Target, a SWIM-type domain-containing protein from Natrialbaceae: MAVAQSSGLEVIDERDSEALTTPMTVMDDAGMVRHTDGMYEVTTDSGSEYIVDLDAPTGARCLCPDHKYRGVECKHARRVKFAIGERAIPSWVDHDDVDDQLGAHVASGNPVWSE

Starting binder, a nanobody (VHH) of 126 residues: EVQLVESGGGLVQPGGSLRLSCAASGRTDNIITMAWYRQAPGKGRELVAGIAFTDSTKYADSVKGRFTISRDNAKNTLYLQMNSLRPEDTAVYYCVASLYYYDSDGNPRLSDYDYWGQGTLVTVSS

Here is the predicted structure of the unmutated complex.
Amino acid sequence: MAVAQSSGLEVIDERDSEALTTPMTVMDDAGMVRHTDGMYEVTTDSGSEYIVDLDAPTGARCLCPDHKYRGVECKHARRVKFAIGERAIPSWVDHDDVDDQLGAHVASGNPVWSE
Amino acid sequence: EVQLVESGGGLVQPGGSLRLSCAASGRTDNIITMAWYRQAPGKGRELVAGIAFTDSTKYADSVKGRFTISRDNAKNTLYLQMNSLRPEDTAVYYCVASLYYYDSDGNPRLSDYDYWGQGTLVTVSS
Repeated sequence: MAVAQSSGLEVIDERDSEALTTPMTVMDDAGMVRHTDGMYEVTTDSGSEYIVDLDAPTGARCLCPDHKYRGVECKHARRVKFAIGERAIPSWVDHDDVDDQLGAHVASGNPVWSE
Repeated sequence: EVQLVESGGGLVQPGGSLRLSCAASGRTDNIITMAWYRQAPGKGRELVAGIAFTDSTKYADSVKGRFTISRDNAKNTLYLQMNSLRPEDTAVYYCVASLYYYDSDGNPRLSDYDYWGQGTLVTVSS
């Protein structure tokens, strides 16, 4: 899926595009995330497991190298936000491009599309 | 691969304060979360407070405003400051840690197994 571009439309970047389109499983009620609030387990198709903490004092945090070394909001944290509806999916995004597993394994919310 | 040793339990009057400590040793750099659980006589274990590697915290409703979880990373020590203690806080308090590791392919994996200390007894009684 290409990054959107035109003025007046909601813009997504490459990390947003990856967060919507690549296979990832987000879970919020299993394993280690049960000890704290606002934590999610993100499992990639390679089997890597990352912990995302949306409620960290300094903003969303993740164990992945992109966040660790660059200090940016990584695709895993963005995936969680889309999965629970904290961030709406732009209305122009092609539904067929969005990964089928988005939101499938979370209890704390559901994906939401913008108007 | 982590050892946890609790201390600081004891007898205290209602309204009193105690500070529990949990010293962690071993593979402490892989700790993702630590928590305090408690078990009162005849009851199951319940979460009291948790803290993530990010310093995000969680508290049971029954202890909010009275208990504070914290840690000192230089000492690999978890603390539970317990104020305004009540008889219903009487329990064995356990320190718990959850870790992650890299598998043989270099992929990060969350441990399926939590590590538990032996517990420290807190008694709140007149």

The site on the target consists mostly of loops and strands. One loop carries Met32, His35, Asp37 and Met39, a strand runs from Gly47 to Ile51, and further loop residues include the acidic Asp53 and Asp55 and the hydrophobic Leu63. The binder meets this surface with its three variable loops, CDR1 to CDR3, and with framework Tyr37. Residues are numbered sequentially along each chain, not by an antibody scheme.

The structures here are modeled, and every effect on binding is a prediction rather than a measurement. Each candidate is built from the best design so far and compared with it.

## Candidate 1: A52T and N107Y

Swapping in A52T and N107Y is predicted to leave the nanobody a weaker binder. In the starting design, CDR2 Ala52 rests against target Met39, while CDR3 Asn107 only grazes target Ser46 and Ser48. Both replacements add bulk, but the candidate cannot be placed reliably on the target, so no contacts explain the decline. Neither is kept.

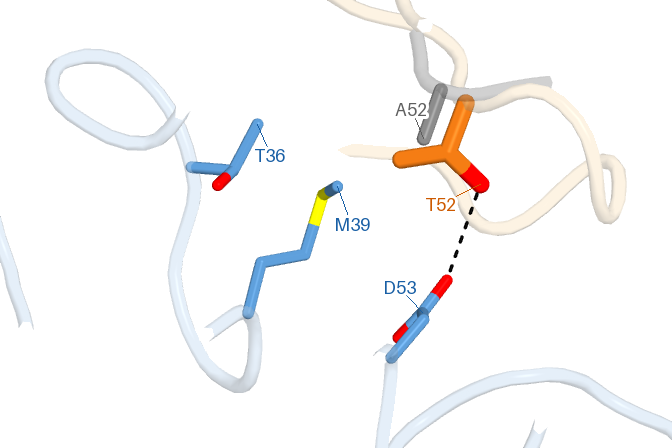
The binder's A52T replacement, with the old side chain in gray, the new one in orange, and target Thr36, Met39 and Asp53 in blue. Throughout, dashed lines are the polar contacts of just the one model drawn; some don't hold up in repeat predictions, and the text doesn't count them.

## Candidate 2: S98L and L110V

Two changes are made to CDR3, S98L and L110V, and the predicted outcome for binding is an improvement. Binder Ser98 lies against target Met32 and hydrogen-bonds to His35, whereas leucine only skims that loop. At binder position 110, valine keeps the backbone hydrogen bond to target Glu49 and the contact with Ile51, but gives up leucine's packing against Met32 and Glu41.

These losses do not explain an improvement. Binder Arg109 now leans on target Glu49, so CDR3 may be seated better, though neither replacement can be credited alone. Both are carried forward.

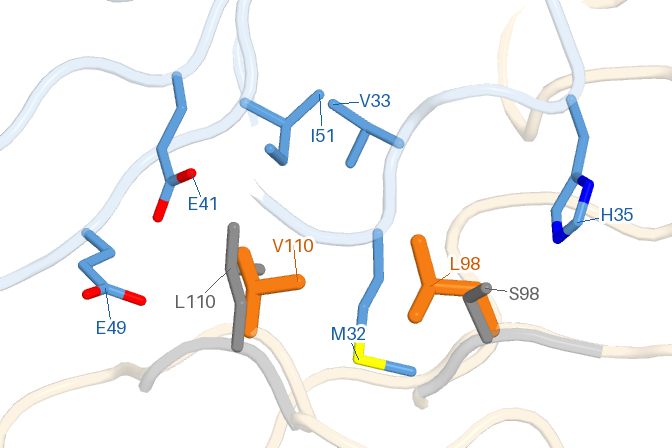
S98L and L110V in the binder, with target Met32, Val33, His35, Glu41, Glu49 and Ile51.

## Candidate 3: R109N

There is reason to expect that R109N makes binding weaker. Arg109 in CDR3 lies along target Glu49 and forms a salt bridge with it. Asparagine is shorter and neutral, and hardly reaches target Gly47 or Glu49. Losing both the charge pair and the packing probably accounts for the decline, and arginine stays.

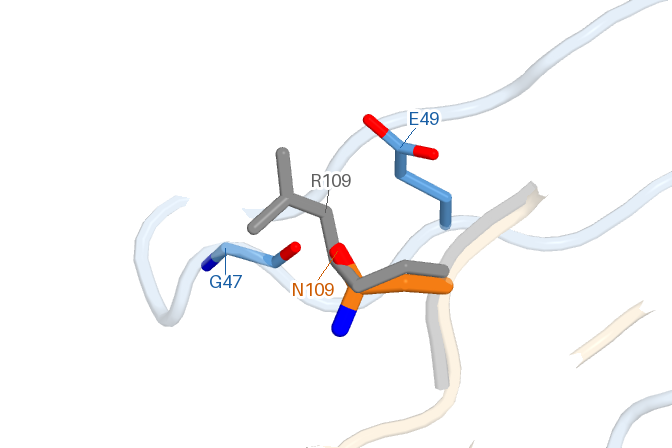
R109N in the binder, with target Gly47 and Glu49.

## Candidate 4: N107G

Modeling suggests that N107G loosens binding relative to the best design so far. In that design, binder Asn107 hydrogen-bonds to the backbone of target Ser46 and to Ser48, against which it also packs. Glycine has no side chain to do this work and may make CDR3 more flexible. That remains an inference, since the candidate's position on the target is uncertain. Asparagine is retained.

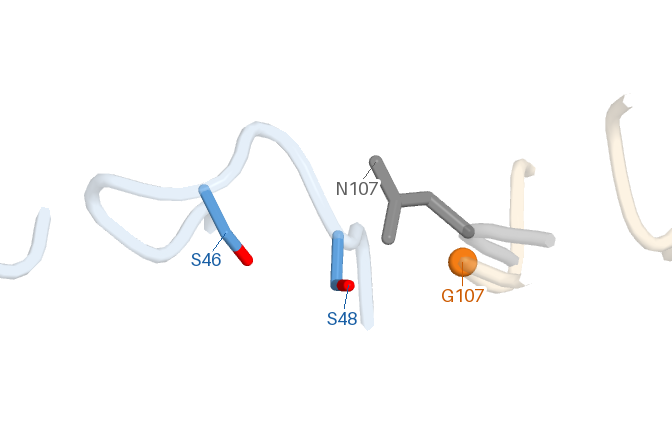
N107G in the binder, with target Ser46 and Ser48.

## Candidate 5: D112E

If D112E is made, the nanobody is expected to bind about equally well. Asp112 in CDR3 merely brushes target Met32, and glutamate makes similarly faint contact with target Arg34. Lengthening a peripheral side chain while keeping its charge seems to matter little, and the replacement is not adopted.

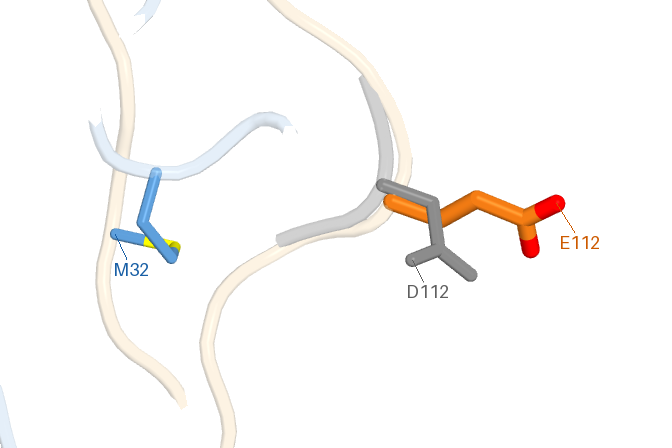
D112E in the binder, with target Met32.

## Candidate 6: R109N and D112E

Swapping in R109N and D112E together is predicted to give a weaker binder. Binder position 109 again loses its salt bridge and packing with target Glu49, and binder Glu112 finds no lasting partner. Nearby, binder Asn107 loses its hydrogen bond to the backbone of target Ser46. Given the separate results for these replacements, R109N is the likelier cause. Both are discarded.

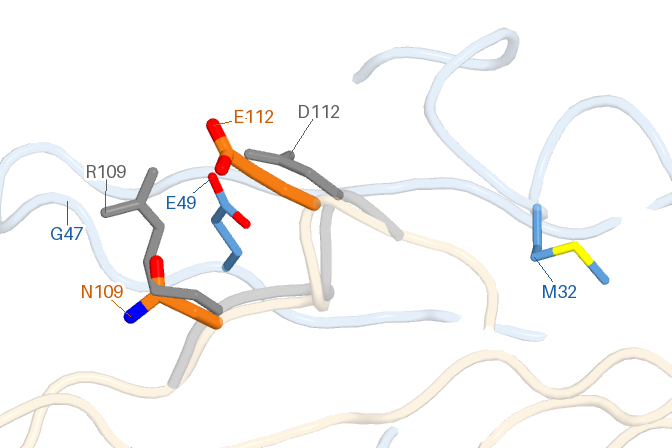
R109N and D112E in the binder, with target Met32, Gly47 and Glu49.

## Candidate 7: F53R

A change is made to CDR2, F53R, and the computed outcome for binding is a large decline. Binder Phe53 sets its ring against target Leu63, a pairing of nonpolar surfaces. With arginine, no dependable bound arrangement emerges. A plausible reason is that a flexible, charged side chain is costly to bury on a hydrophobic patch, especially near target Arg61. Phenylalanine stays.

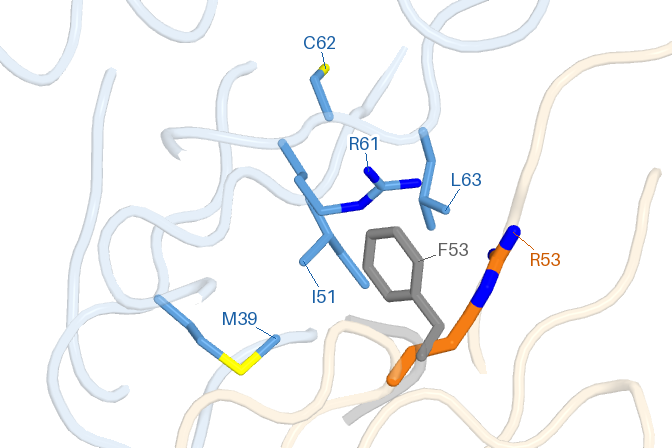
F53R in the binder, with target Met39, Ile51, Arg61, Cys62 and Leu63.

## Candidate 8: I51V

There is reason to expect that I51V makes binding neither stronger nor weaker. The binder's Ile51, in CDR2, has only glancing contact with target Thr36, as does the smaller valine. Binder Phe53 gains packing against the target's own Ile51, with no evident benefit. The best design so far is unchanged.

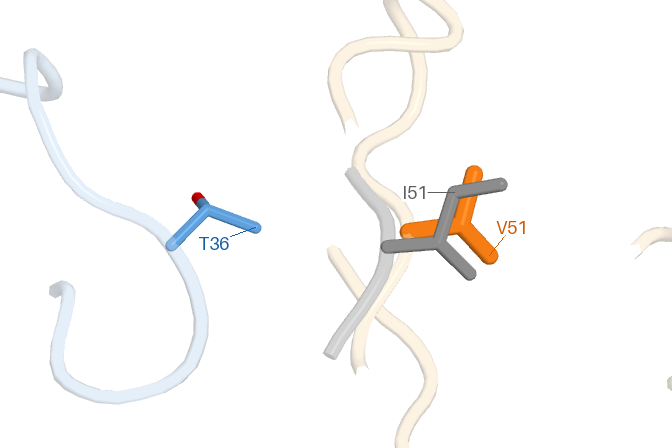
I51V in the binder, with target Thr36.

## Candidate 9: G50H and V96H

The modeled complex suggests that G50H with V96H loosens binding. Beforehand, CDR2 Gly50 and CDR3 Val96 lie just within reach of target His35. The new His50 packs against target Thr36, while His96 makes no consistent contact.

Binder Lys58 gains a salt bridge to target Asp55, but binder Thr33 and Ala35 come off target His35, and binder Ser56 loses its hydrogen bond to target Asp53. The added rings may disturb the fit around His35, although their separate effects are unknown. Neither is kept.

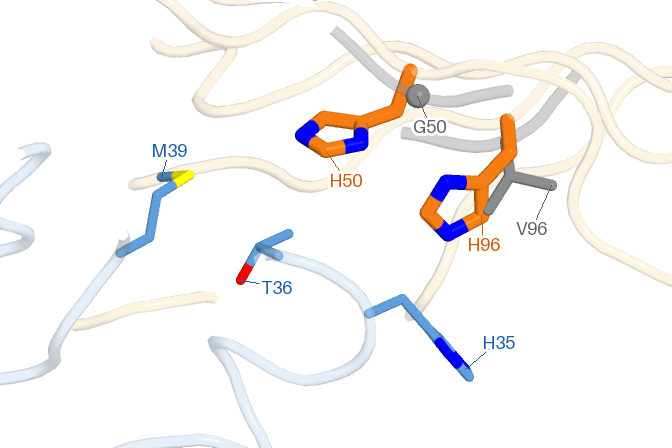
G50H and V96H in the binder, with target His35, Thr36 and Met39.

## Candidate 10: F53Y

If F53Y is made, the nanobody is predicted to bind about as well as before. Tyrosine preserves the ring's contact with target Leu63, adds packing against Met39, and hydrogen-bonds to the target backbone at Ile51, Arg61 and Cys62. Meanwhile, binder Ile32 loses contact with Leu63. That loss, or the cost of stripping water from the hydroxyl, may offset the new bonds. Phenylalanine is retained.

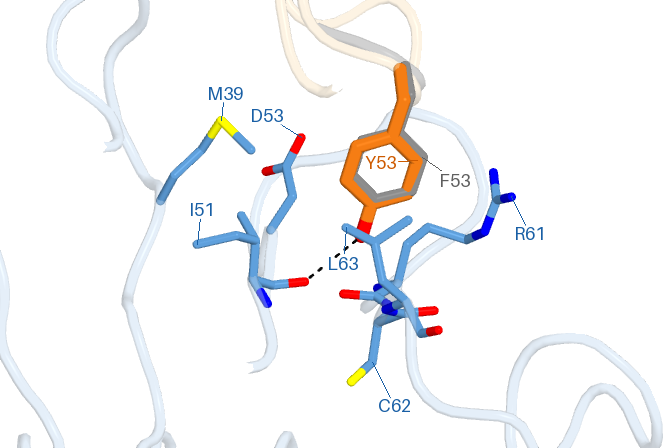
F53Y in the binder, with target Met39, Ile51, Asp53, Arg61, Cys62 and Leu63.

## Candidate 11: T54G

Swapping in T54G is expected to leave an about equally good binder. Thr54 in CDR2 hydrogen-bonds to target Asp53 and packs against Asp53, Ala56 and Arg61. Glycine gives up the packing but bonds to Asp53 through its backbone. Binder Phe53 gains contact with target Met39, Ile51 and Asp53, while binder Arg109 stops packing against target Glu49. The gains and losses appear to cancel, and glycine is not adopted.

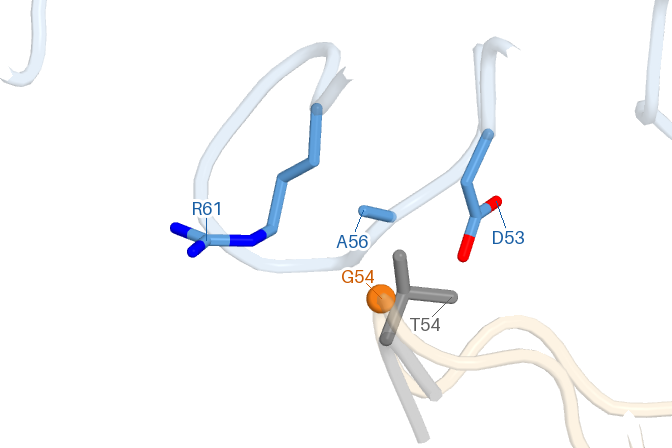
T54G in the binder, with target Asp53, Ala56 and Arg61.

## Candidate 12: P108M

CDR3 receives P108M, and the predicted result is improved binding. Binder Pro108 lies against target Ser48 and Tyr50 and shares a backbone-to-backbone hydrogen bond with Glu49. Methionine preserves that bond and the Tyr50 contact, and trades packing against Ser48 for target Leu63. Its long nonpolar side chain probably helps by reaching from the strand to the hydrophobic patch. This candidate becomes the best design so far.

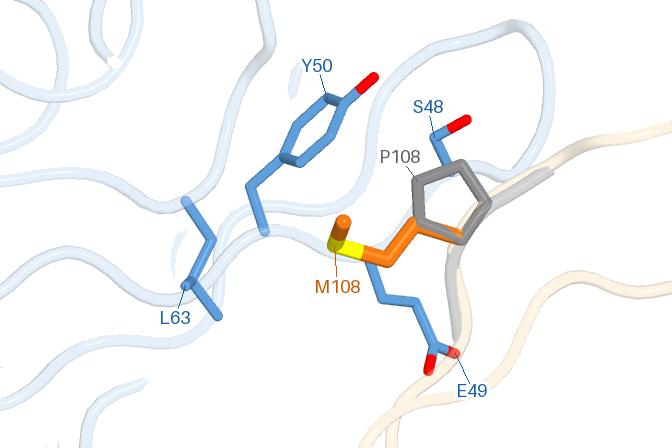
P108M in the binder, with target Ser48, Glu49, Tyr50 and Leu63.

## Candidate 13: S56R

There is reason to expect that S56R makes binding stronger. Ser56 in CDR2 offers a hydrogen bond to target Asp53. Arginine instead forms salt bridges with target Asp53 and Asp55, and it rests on Gly38 and bonds to that residue's backbone. A long, positive side chain seems well matched to this acidic loop.

Other gains may contribute: binder Thr33 bonds to the backbone of target Arg34, binder Val96 meets target His35, and binder Asn107 bonds to target Ser46. S56R is carried forward.

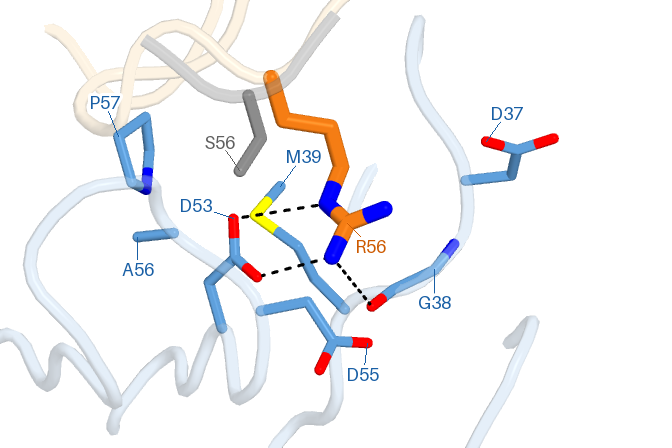
S56R in the binder, with target residues including Gly38, Met39, Asp53 and Asp55.

## Candidate 14: V110M

The modeled complex suggests that V110M loosens binding. In the best design so far, binder Val110 touches both Met32 and Ile51 of the target. Methionine keeps the Ile51 contact and the backbone hydrogen bond to target Glu49, but loses Met32 despite being longer. A compact, branched side chain may fit this spot better than a flexible one, and valine stays.

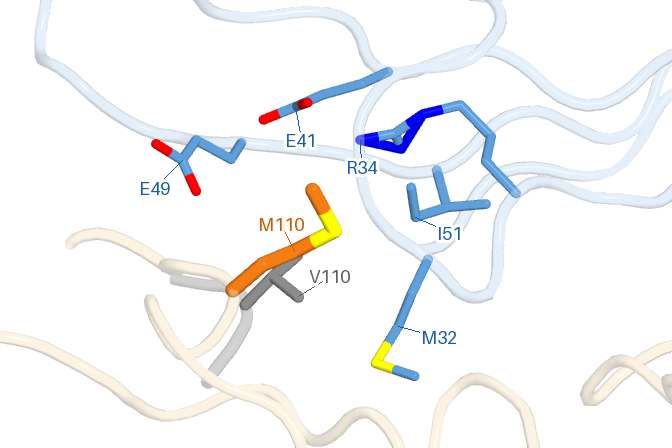
V110M in the binder, with target Met32, Arg34, Glu41, Glu49 and Ile51.

## Candidate 15: T54S

If T54S is made, the nanobody is predicted to bind better. Serine keeps threonine's hydrogen bond to target Asp53 and its packing against Asp53 and Arg61, while letting go of Ala56. Binder Phe53 now reaches target Arg61, and binder Arg56 settles against target Met39 and Asp53.

Removing the methyl group may let these neighbors move closer. Glycine, tried before Arg56 was present, also frees space but lacks the hydroxyl, which could explain why it brings no net gain. T54S is kept.

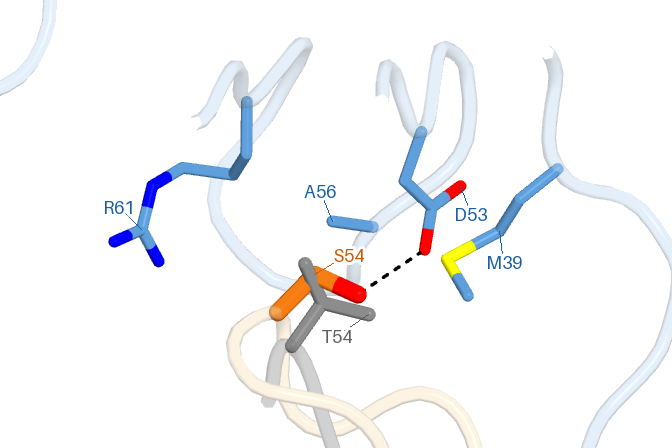
T54S in the binder, with target Met39, Asp53, Ala56 and Arg61.

## The resulting design

The best design overall carries T54S, S56R, S98L, P108M and L110V. It is predicted to bind far better than the starting nanobody, and its interface is modeled with confidence.

Its sequence: EVQLVESGGGLVQPGGSLRLSCAASGRTDNIITMAWYRQAPGKGRELVAGIAFSDRTKYADSVKGRFTISRDNAKNTLYLQMNSLRPEDTAVYYCVALLYYYDSDGNMRVSDYDYWGQGTLVTVSS

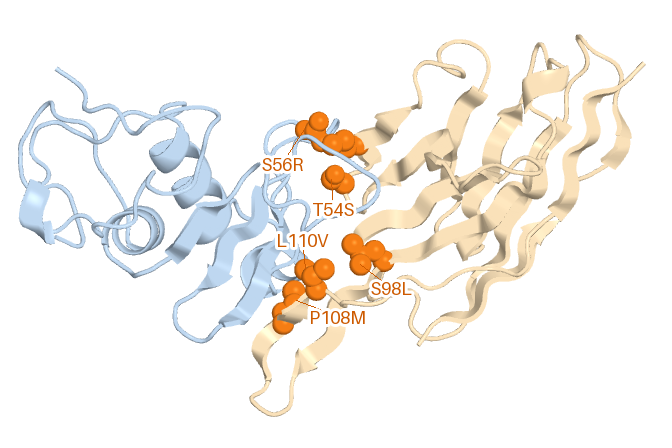
The whole final complex, with the target in pale blue, the binder in pale orange, and side chains that differ from the start as orange spheres.

## What this target wants

In CDR2, the predictions favor an aromatic ring at position 53, where phenylalanine covers target Ile51 and Leu63 and tyrosine does about as well. Beside it, they favor a small hydroxyl-bearing serine at 54 and a positive arginine at 56, both engaging target Asp53.

In CDR3, they favor backbone hydrogen bonds to the target strand at Glu49, supported by suitable side chains. These are a polar asparagine at 107 for target Ser46 and Ser48, a long nonpolar methionine at 108 for Tyr50 and Leu63, an arginine at 109 for Glu49, and a compact valine at 110 for Ile51. Binder Leu98 is supported only in combination with Val110.

The modeled interface also includes binder Ala35, Tyr37 and Asp114 around target His35, binder Ile32 and Tyr100 on target Leu63, and binder Lys58 paired with target Asp37, though no candidate tests these positions.

The predictions weigh most heavily against arginine in place of the binder's ring at 53. They also disfavor glycine at 107, asparagine at 109, methionine at 110, and the bulkier pairs A52T with N107Y and G50H with V96H.